Designing a minibinder against an archaeal DUF7479 protein

The target is a DUF7479 domain-containing protein from a Nitrososphaerales archaeon.

Target sequence: MVMIEVIVPKDIEGALAQKGISTDMCKRAIFEAEDKNRKFFNKATGENMVKKITDNLTVYVIYAPVAPEKPSVLSVKKVYSHKMRMKNLVYTMPEEVKDWWCVKDNCPTVRGQWDLEYMNVTRMAPTLTCPQCQESYVEEDIAGKPVAVAEMLFEKKRA

Starting minibinder: SEAEIEALMREAERAAARGQSKEFLALARRIYRLARDSKALRKRSRRFVYELQKRYGDKLRAGQ

In silico complex, binder last:
Amino acid sequence: MVMIEVIVPKDIEGALAQKGISTDMCKRAIFEAEDKNRKFFNKATGENMVKKITDNLTVYVIYAPVAPEKPSVLSVKKVYSHKMRMKNLVYTMPEEVKDWWCVKDNCPTVRGQWDLEYMNVTRMAPTLTCPQCQESYVEEDIAGKPVAVAEMLFEKKRA
Amino acid sequence: SEAEIEALMREAERAAARGQSKEFLALARRIYRLARDSKALRKRSRRFVYELQKRYGDKLRAGQ
Repeated sequence: MVMIEVIVPKDIEGALAQKGISTDMCKRAIFEAEDKNRKFFNKATGENMVKKITDNLTVYVIYAPVAPEKPSVLSVKKVYSHKMRMKNLVYTMPEEVKDWWCVKDNCPTVRGQWDLEYMNVTRMAPTLTCPQCQESYVEEDIAGKPVAVAEMLFEKKRA
Repeated sequence: SEAEIEALMREAERAAARGQSKEFLALARRIYRLARDSKALRKRSRRFVYELQKRYGDKLRAGQ
């Protein structure tokens, strides 16, 4: 059994609280990712990324060892989320993404396009996608801008 | 083997043409798995899957 310690820096802890995201959920996502190798790895930065789906959010946790000589001590580097649900994989591009690797399947990722759905409205969004298992992650800049803007507009219409 | 991949590719094309999205994606997974140890076959498989998804995209998005 590998003993893993997960550190959530105070500035990240504060940001999570403002977003209603539990630090315990982030830690559990990392423990599960390490246990099952269900994660993406960035060969350029040495960072890992895991996705965890909750009742109302899809949450992404980016983490890495605090130091190369302490591989069992993992620090959260970044957390982001989106409300839209991933519904259908529309297509995958043939070209490999240079930096992002699917750890479970030991292969490079590709770009994918997914139909995302929120409040019965659908929008396409690009993803990192494993071509073998089709696990797919929406990158932070997409989640934080076009997806977040769409989510706000849909919520206003309902109100 | 390459012959096995080609047989699965024919099945995947039929599934895509019929809008059988889950069957198509399952066949794509099998093709990728068989191709994993050959860089050339992985590239050919990714291009093949992409072209089918573009050609039959409307059916696959509506499909079962």

Every structure and outcome described here comes from prediction, not from measurement.

The first variant changes the binder's arginine 29 to lysine, valine 49 to glutamine and tyrosine 50 to valine. Predicted affinity decreases. Neither design has a reliable position on the target, so contacts cannot explain the difference. The starting design remains the parent, the best design so far and the one each new variant is built from and compared with.

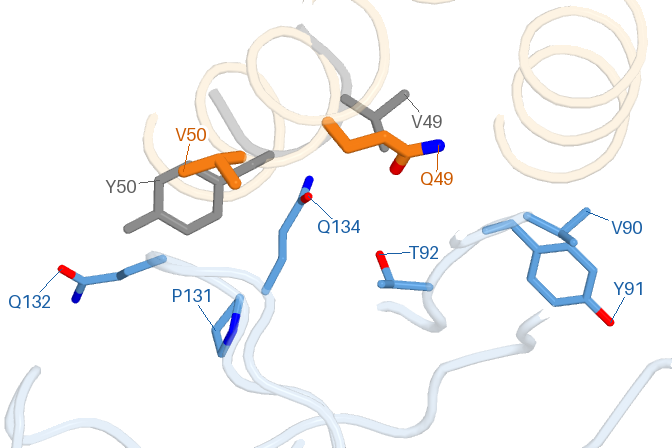
Tyrosine 50 to valine and valine 49 to glutamine, with old side chains in gray overlaid on new ones in orange, and target residues including Tyr91 and Pro131 in blue. These views use one predicted model apiece and draw its polar contacts as dashes; only those that persist from model to model count as bonds in the text.

Changing arginine 46 to histidine and arginine 47 to phenylalanine is computed to be unfavorable. Two positive charges on the binder's third helix give way to rings, and no convincing binding mode emerges.

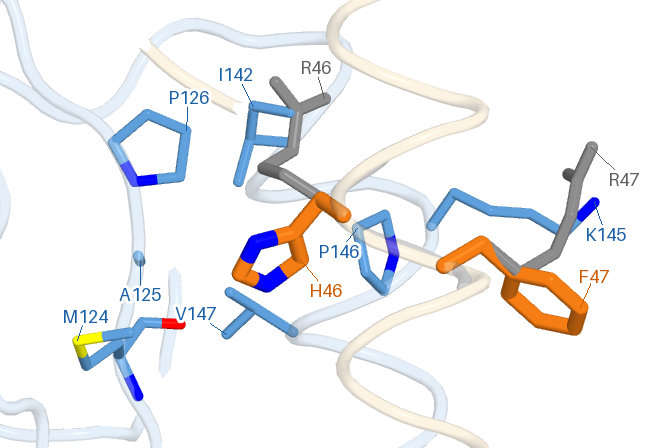
Arginine 46 to histidine and arginine 47 to phenylalanine, with target Met124, Pro126 and Lys145.

Also on the third helix, valine 49 goes to serine, tyrosine 50 to arginine and arginine 61 to leucine. Predicted affinity falls, and the binder's placement stays uncertain.

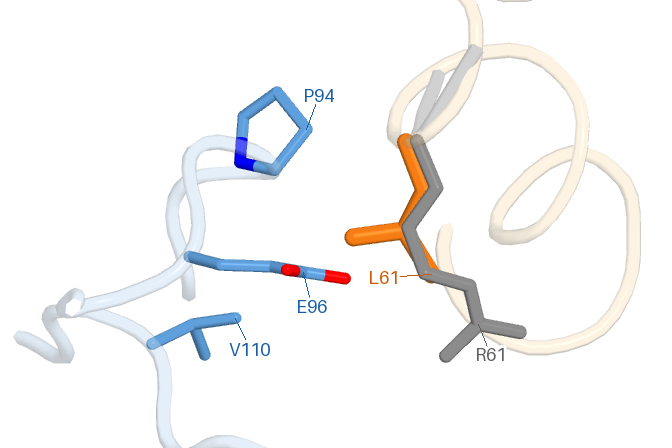
Arginine 61 to leucine, with target Pro94, Glu96 and Val110.

Leucine 25 to methionine, valine 49 to isoleucine and glutamine 53 to leucine are together computed to be unfavorable. This more hydrophobic set does not settle the binder on a site.

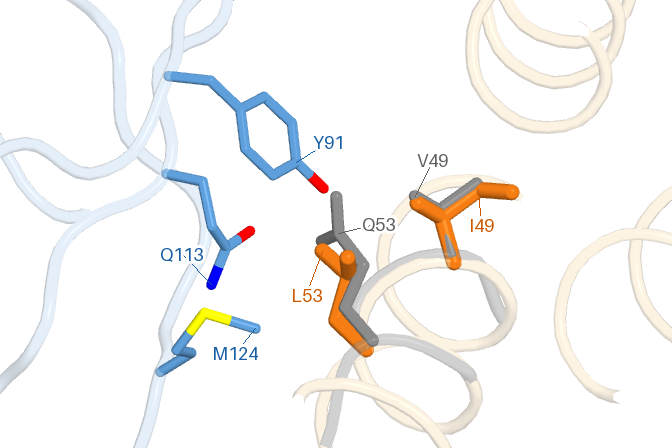
Glutamine 53 to leucine and valine 49 to isoleucine, with target Tyr91, Gln113 and Met124.

With lysine 54 changed to tryptophan and arginine 61 to isoleucine, predicted affinity decreases. Bulky nonpolar side chains often anchor interfaces, but these produce no trustworthy complex.

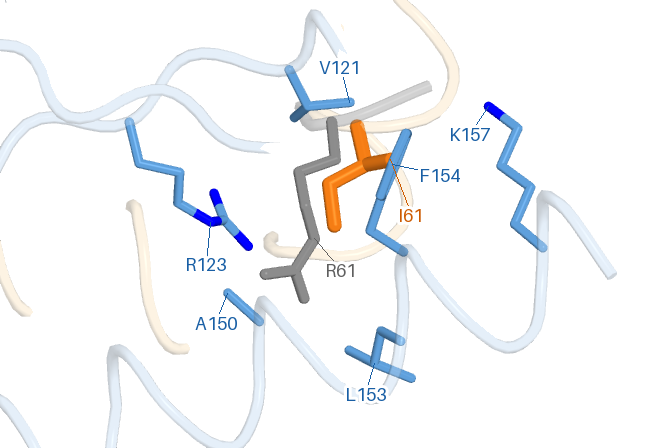
Arginine 61 to isoleucine, with target Val121, Leu153 and Phe154.

The next variant takes arginine 46 to glutamine, glutamine 53 to arginine and lysine 54 to alanine. It is computed to be unfavorable, again with no dependable contacts to interpret.

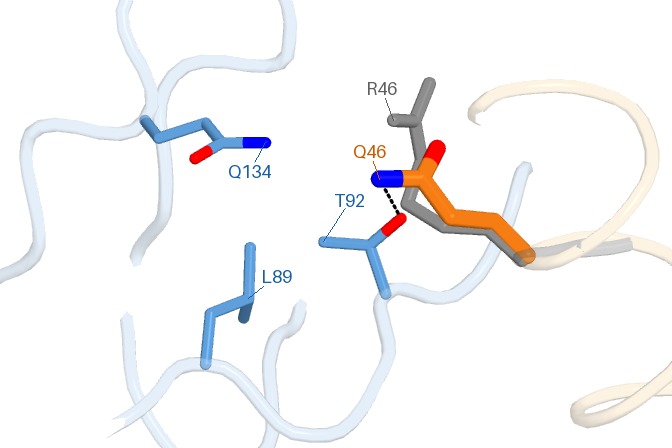
Arginine 46 to glutamine, with target Leu89, Thr92 and Gln134.

Leucine 25 to glutamine, on the second helix, is paired with arginine 46 to tyrosine, on the third. Predicted affinity increases greatly, and this variant becomes the parent. The binder now has a well-defined position. Its Tyr46 rests against the target's Pro94, Glu96, Val110 and Pro131, while its Gln25 hydrogen bonds to target Gln134.

Two prolines and a valine offer a largely nonpolar surface, which plausibly suits a broad aromatic ring better than a flexible, charged arginine. Glutamine, for its part, can make a side-chain hydrogen bond that leucine cannot. Since the substitutions arrive together, neither can claim the gain alone.

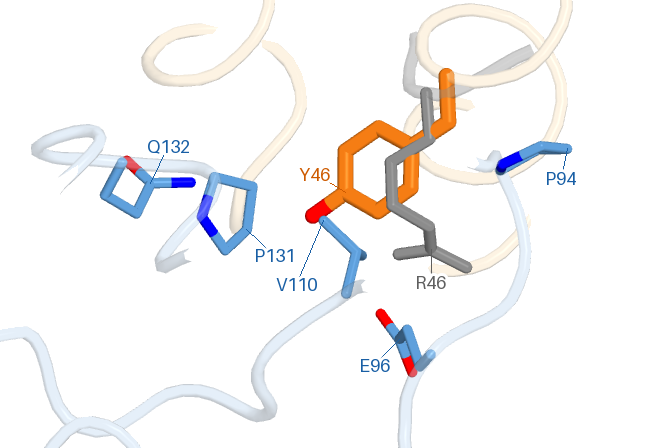
Arginine 46 to tyrosine, with target Pro94, Glu96, Val110 and Pro131.

Arginine 42 to phenylalanine with arginine 47 to alanine is computed to be strongly unfavorable. In the parent, binder Arg42 forms a salt bridge with target Glu96, and binder Arg47 forms one with target Glu95 while lying against Pro94. The variant has no reliable placement, suggesting that charge pairing with these neighboring glutamates helps hold the third helix in position.

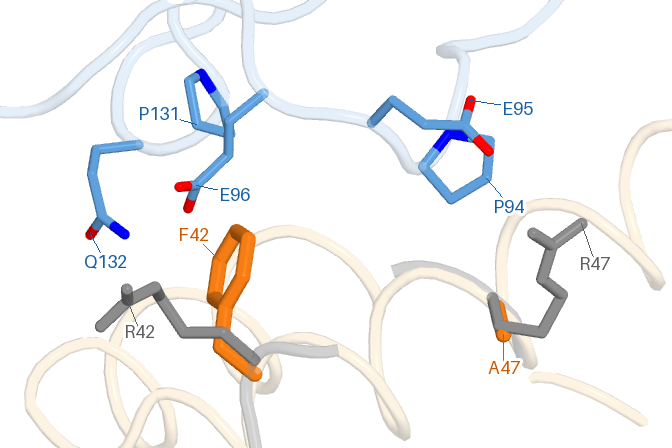
Arginine 42 to phenylalanine and arginine 47 to alanine, overlaid on the parent complex, with target Glu95 and Glu96.

Serine 21 goes to tyrosine, leucine 27 to isoleucine and glycine 57 to arginine. Predicted affinity increases, and all three are carried forward. Binder Ser21 had no consistent contact, whereas Tyr21 reaches from the second helix to lie against target Asn88 and hydrogen bond to the backbone of Leu89. Binder Arg57 grazes target Val90, Tyr91 and Met124, where glycine made no lasting contact, and position 27 stays out of the interface.

Elsewhere, binder Gln64 gains packing and a hydrogen bond with target Asn88, while binder Gln25 loses its bond to target Gln134 and binder Arg61 leaves target Val90. The added grip around Asn88 is a plausible source of the net gain, though no substitution is tested separately.

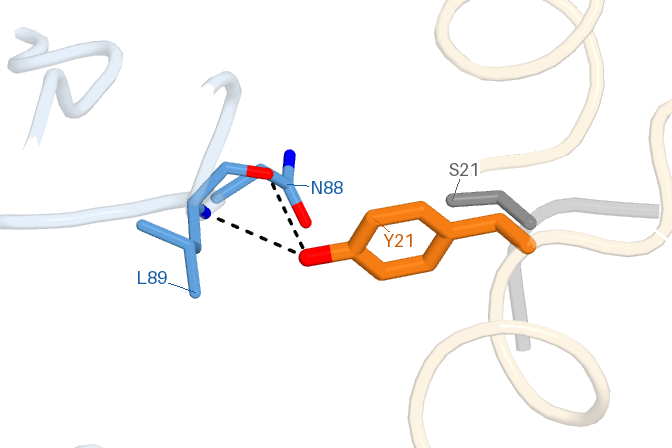
Serine 21 to tyrosine, with target Asn88 and Leu89.

Changing arginine 36 to lysine, tyrosine 50 to asparagine and glutamine 64 to asparagine sharply lowers predicted affinity. The parent's Tyr50 covers target Tyr91, Met93 and Pro94, a surface that a small polar asparagine probably matches poorly. The other substitutions look conservative, but both shorten a hydrogen-bonding residue: binder Arg36 bonds to the backbone of target Asp105, and binder Gln64 to target Asn88. Any of these changes could explain why the variant no longer docks convincingly.

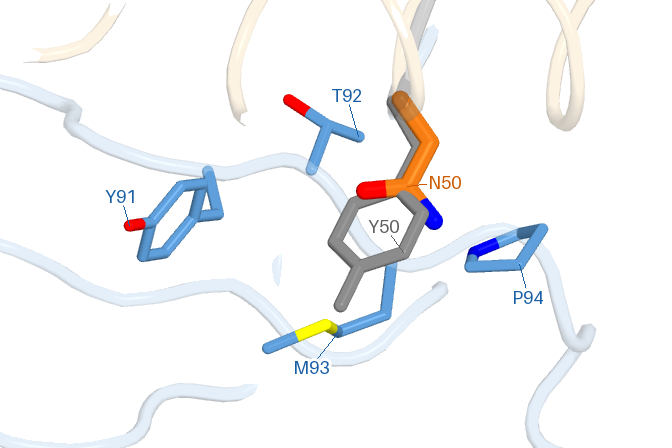
Tyrosine 50 to asparagine, overlaid on the parent complex, with target Tyr91, Met93 and Pro94.

Arginine 36 to asparagine, glutamine 53 to leucine and lysine 54 to valine are computed to be very unfavorable, leaving the binding mode unresolved. The parent's Gln53 and Lys54 both lean on target Tyr91, and Gln53 also hydrogen bonds to the backbone of target Thr92. A leucine side chain cannot make that bond, valine has less reach than lysine, and asparagine may fall short of target Asp105.

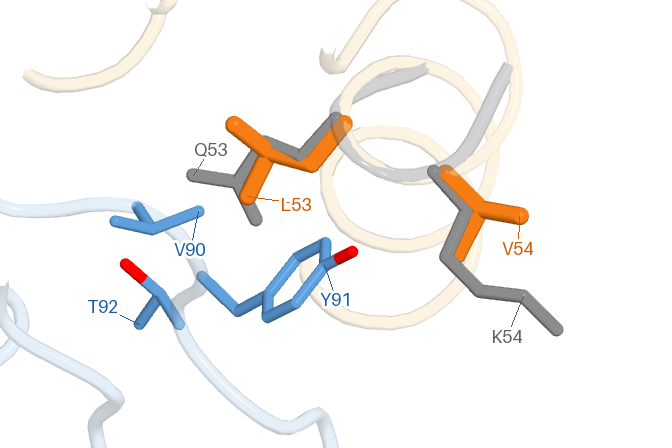
Glutamine 53 to leucine and lysine 54 to valine, overlaid on the parent complex, with target Tyr91 and Thr92.

When arginine 33 goes to tyrosine, arginine 36 to lysine and tyrosine 46 to glutamine, predicted affinity drops steeply and the placement becomes uncertain. The parent's Arg33 only brushes target Gln132. The likelier causes are removing the binder's Tyr46 ring from its proline-lined patch and disturbing the bond from binder Arg36 to the target backbone.

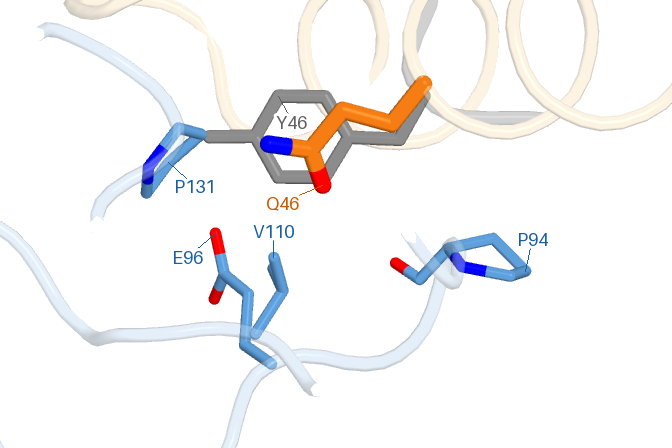
Tyrosine 46 to glutamine, overlaid on the parent complex, with target Pro94, Val110 and Pro131.

Another variant combines tyrosine 32 to leucine, arginine 42 to asparagine and arginine 57 to tyrosine. It is computed to be highly unfavorable and has no clear position on the target. The parent's Tyr32 sits against target Pro131 and shares a backbone hydrogen bond with Gln132, while its Arg42 pairs with target Glu96. Losing that ring and that charge may matter more than replacing the lightly engaged binder Arg57.

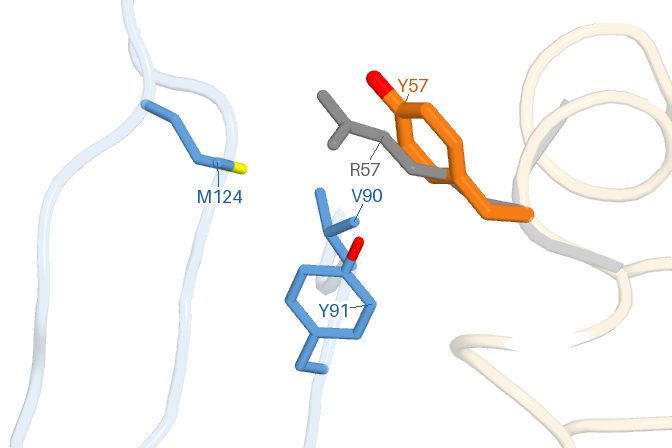
Arginine 57 to tyrosine, overlaid on the parent complex, with target Val90, Tyr91 and Met124.

Glutamine 25 to leucine, arginine 29 to tyrosine and arginine 42 to asparagine bring a large decrease in predicted affinity. The parent's Gln25 only skims target Leu89 and Gln134, but its Arg29 both lies against Gln134 and hydrogen bonds to it. Tyrosine may not reproduce that geometry, and neutral asparagine cannot keep the salt bridge to target Glu96. The modelled complex is too uncertain to distinguish these explanations.

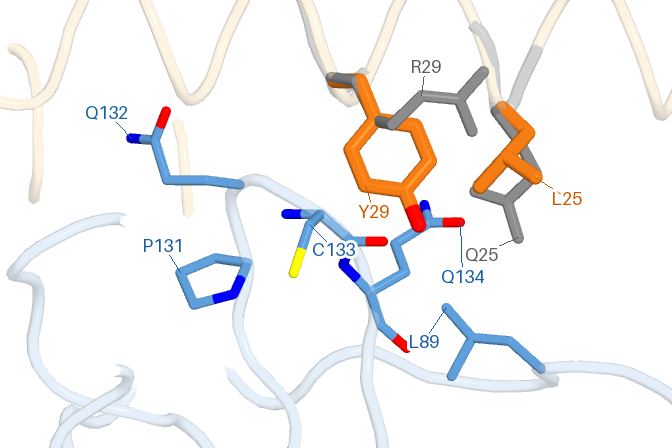
Arginine 29 to tyrosine and glutamine 25 to leucine, overlaid on the parent complex, with target Leu89 and Gln134.

Tyrosine 32 to leucine, now with arginine 61 to serine, is computed to be unfavorable. The binder docks differently here. Its residue 32 moves from target Pro131 and Gln132 to Tyr91 and Met124, and its residue 61 trades a salt bridge with target Asp115 for contact with target Lys145. The tyrosine, the arginine or both probably help specify the parent's orientation.

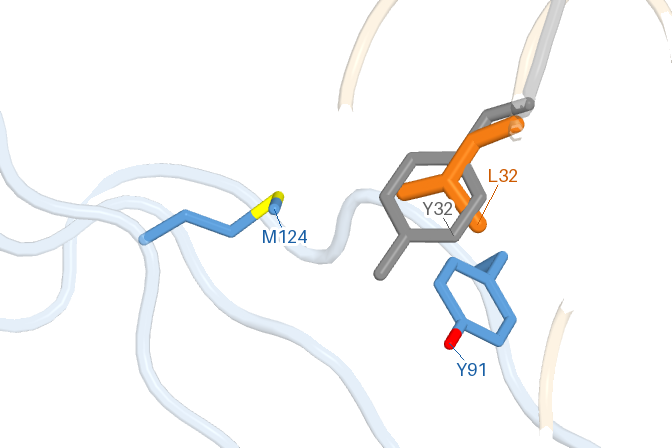
Tyrosine 32 to leucine, with the parent overlaid on the variant complex, beside target Tyr91 and Met124.

On the first helix, glutamate 13 goes to lysine, alanine 16 to glycine and alanine 17 to glutamate. Predicted affinity increases, making this the parent. None of these positions consistently touches the target before or after, so their contacts do not explain the gain. Binder Gln25 does recover its hydrogen bond to target Gln134, perhaps through a small adjustment of the helices.

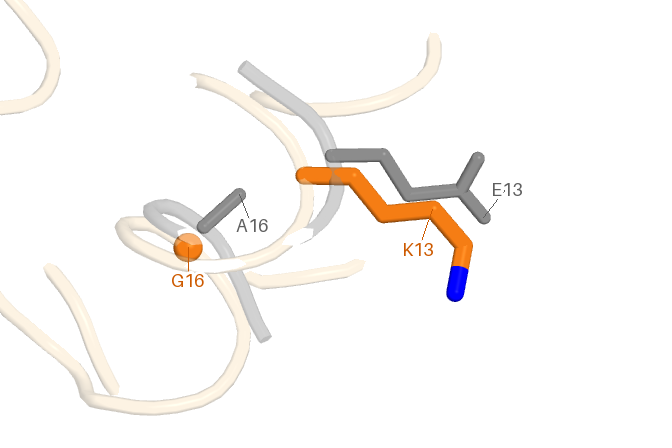
Glutamate 13 to lysine and alanine 16 to glycine, with no target residue close enough to show.

Arginine 29 to methionine with arginine 42 to tyrosine is computed to be strongly unfavorable, and the binder loses its defined position. Methionine keeps a long side chain but lacks the hydrogen-bond donors that arginine offers target Gln134. Tyrosine has no positive charge for target Glu96. Every replacement of binder Arg42 has accompanied a large decrease, though always alongside other substitutions.

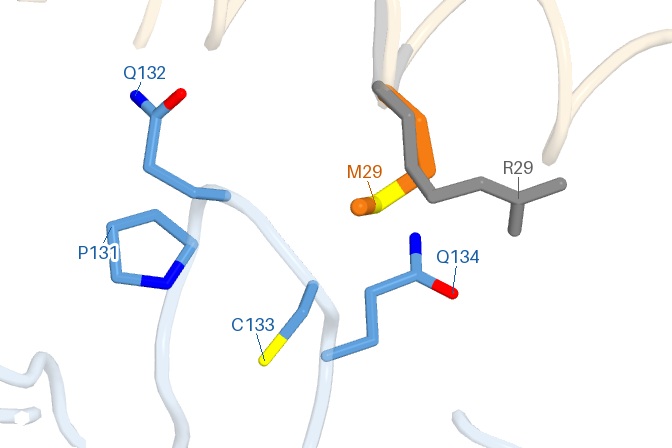
Arginine 29 to methionine, overlaid on the parent complex, with target Cys133 and Gln134.

Next, arginine 36 goes to glutamate, arginine 47 to methionine and glutamine 64 to arginine. Predicted affinity decreases greatly, with no reliable complex. Glutamate cannot donate a hydrogen bond to the backbone of target Asp105 and may be repelled by its side chain. Methionine might still cover target Pro94 but cannot form a salt bridge with Glu95. At the binder's tail, arginine may fit target Asn88 less well than glutamine does.

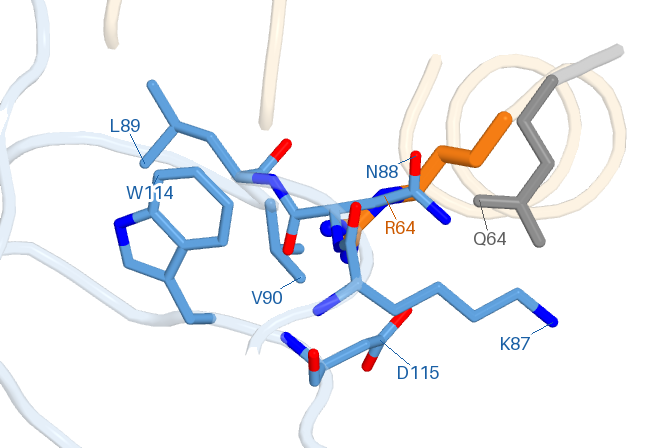
Glutamine 64 to arginine, overlaid on the parent complex, with target Lys87, Asn88 and Asp115.

Alanine 12 to leucine with arginine 57 to glutamate is computed to be favorable, and both are kept. Position 12, on the first helix, remains outside the interface. The parent's Arg57 by now rests on target Val90 and Met124, and Glu57 keeps only the Val90 contact.

The new contacts appear on the second helix. Binder Arg29 meets target Cys133, binder Arg33 hydrogen bonds to the backbone of target Gln132, and binder Tyr32 exchanges its backbone hydrogen bond with Gln132 for packing against it. The benefit may therefore be indirect, and it cannot be assigned to either substitution.

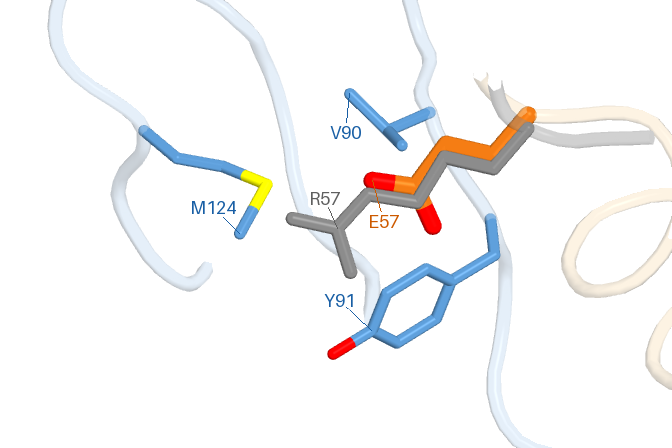
Arginine 57 to glutamate, with target Val90, Tyr91 and Met124.

This last variant is the best overall, with a confidently modelled interface and far higher predicted affinity than the start. It carries the new residues Leu12, Lys13, Gly16, Glu17, Tyr21, Gln25, Ile27, Tyr46 and Glu57.

Final minibinder: SEAEIEALMRELKRAGERGQYKEFQAIARRIYRLARDSKALRKRSYRFVYELQKRYEDKLRAGQ

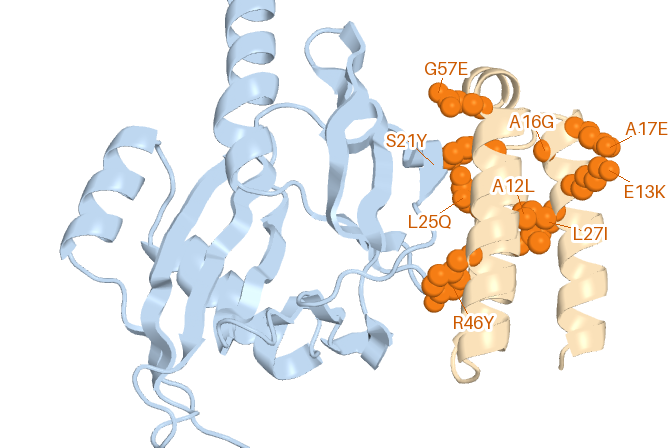
The final complex, with the target in pale blue, the binder in pale orange and side chains that differ from the start as orange spheres.

Against this target, the predictions favor a binder whose second and third helices present aromatic rings among long polar side chains. Tyrosines supply much of the packing: binder Tyr46 on target Pro94, Val110 and Pro131, binder Tyr50 on target Tyr91, Met93 and Pro94, binder Tyr32 on target Pro131 and Gln132, and binder Tyr21 on target Asn88. Binder Lys54 and Glu57 add contact with target Tyr91 and Val90, respectively.

Around these, the predictions favor arginines at binder positions 42, 47 and 61 to pair with target Glu96, Glu95 and Asp115. They also favor hydrogen-bonding side chains with enough reach: binder Gln25 and Arg29 for target Gln134, binder Gln64 for target Asn88, and binder Arg33, Arg36 and Gln53 for the target backbone at Gln132, Asp105 and Thr92.

The changes to avoid, by these predictions, are replacing the interface tyrosines with smaller nonaromatic residues, neutralizing the salt-bridging arginines, and making the hydrogen-bonding side chains shorter or nonpolar. Because every variant changes several residues at once, the support is stronger for this overall pattern than for any single position.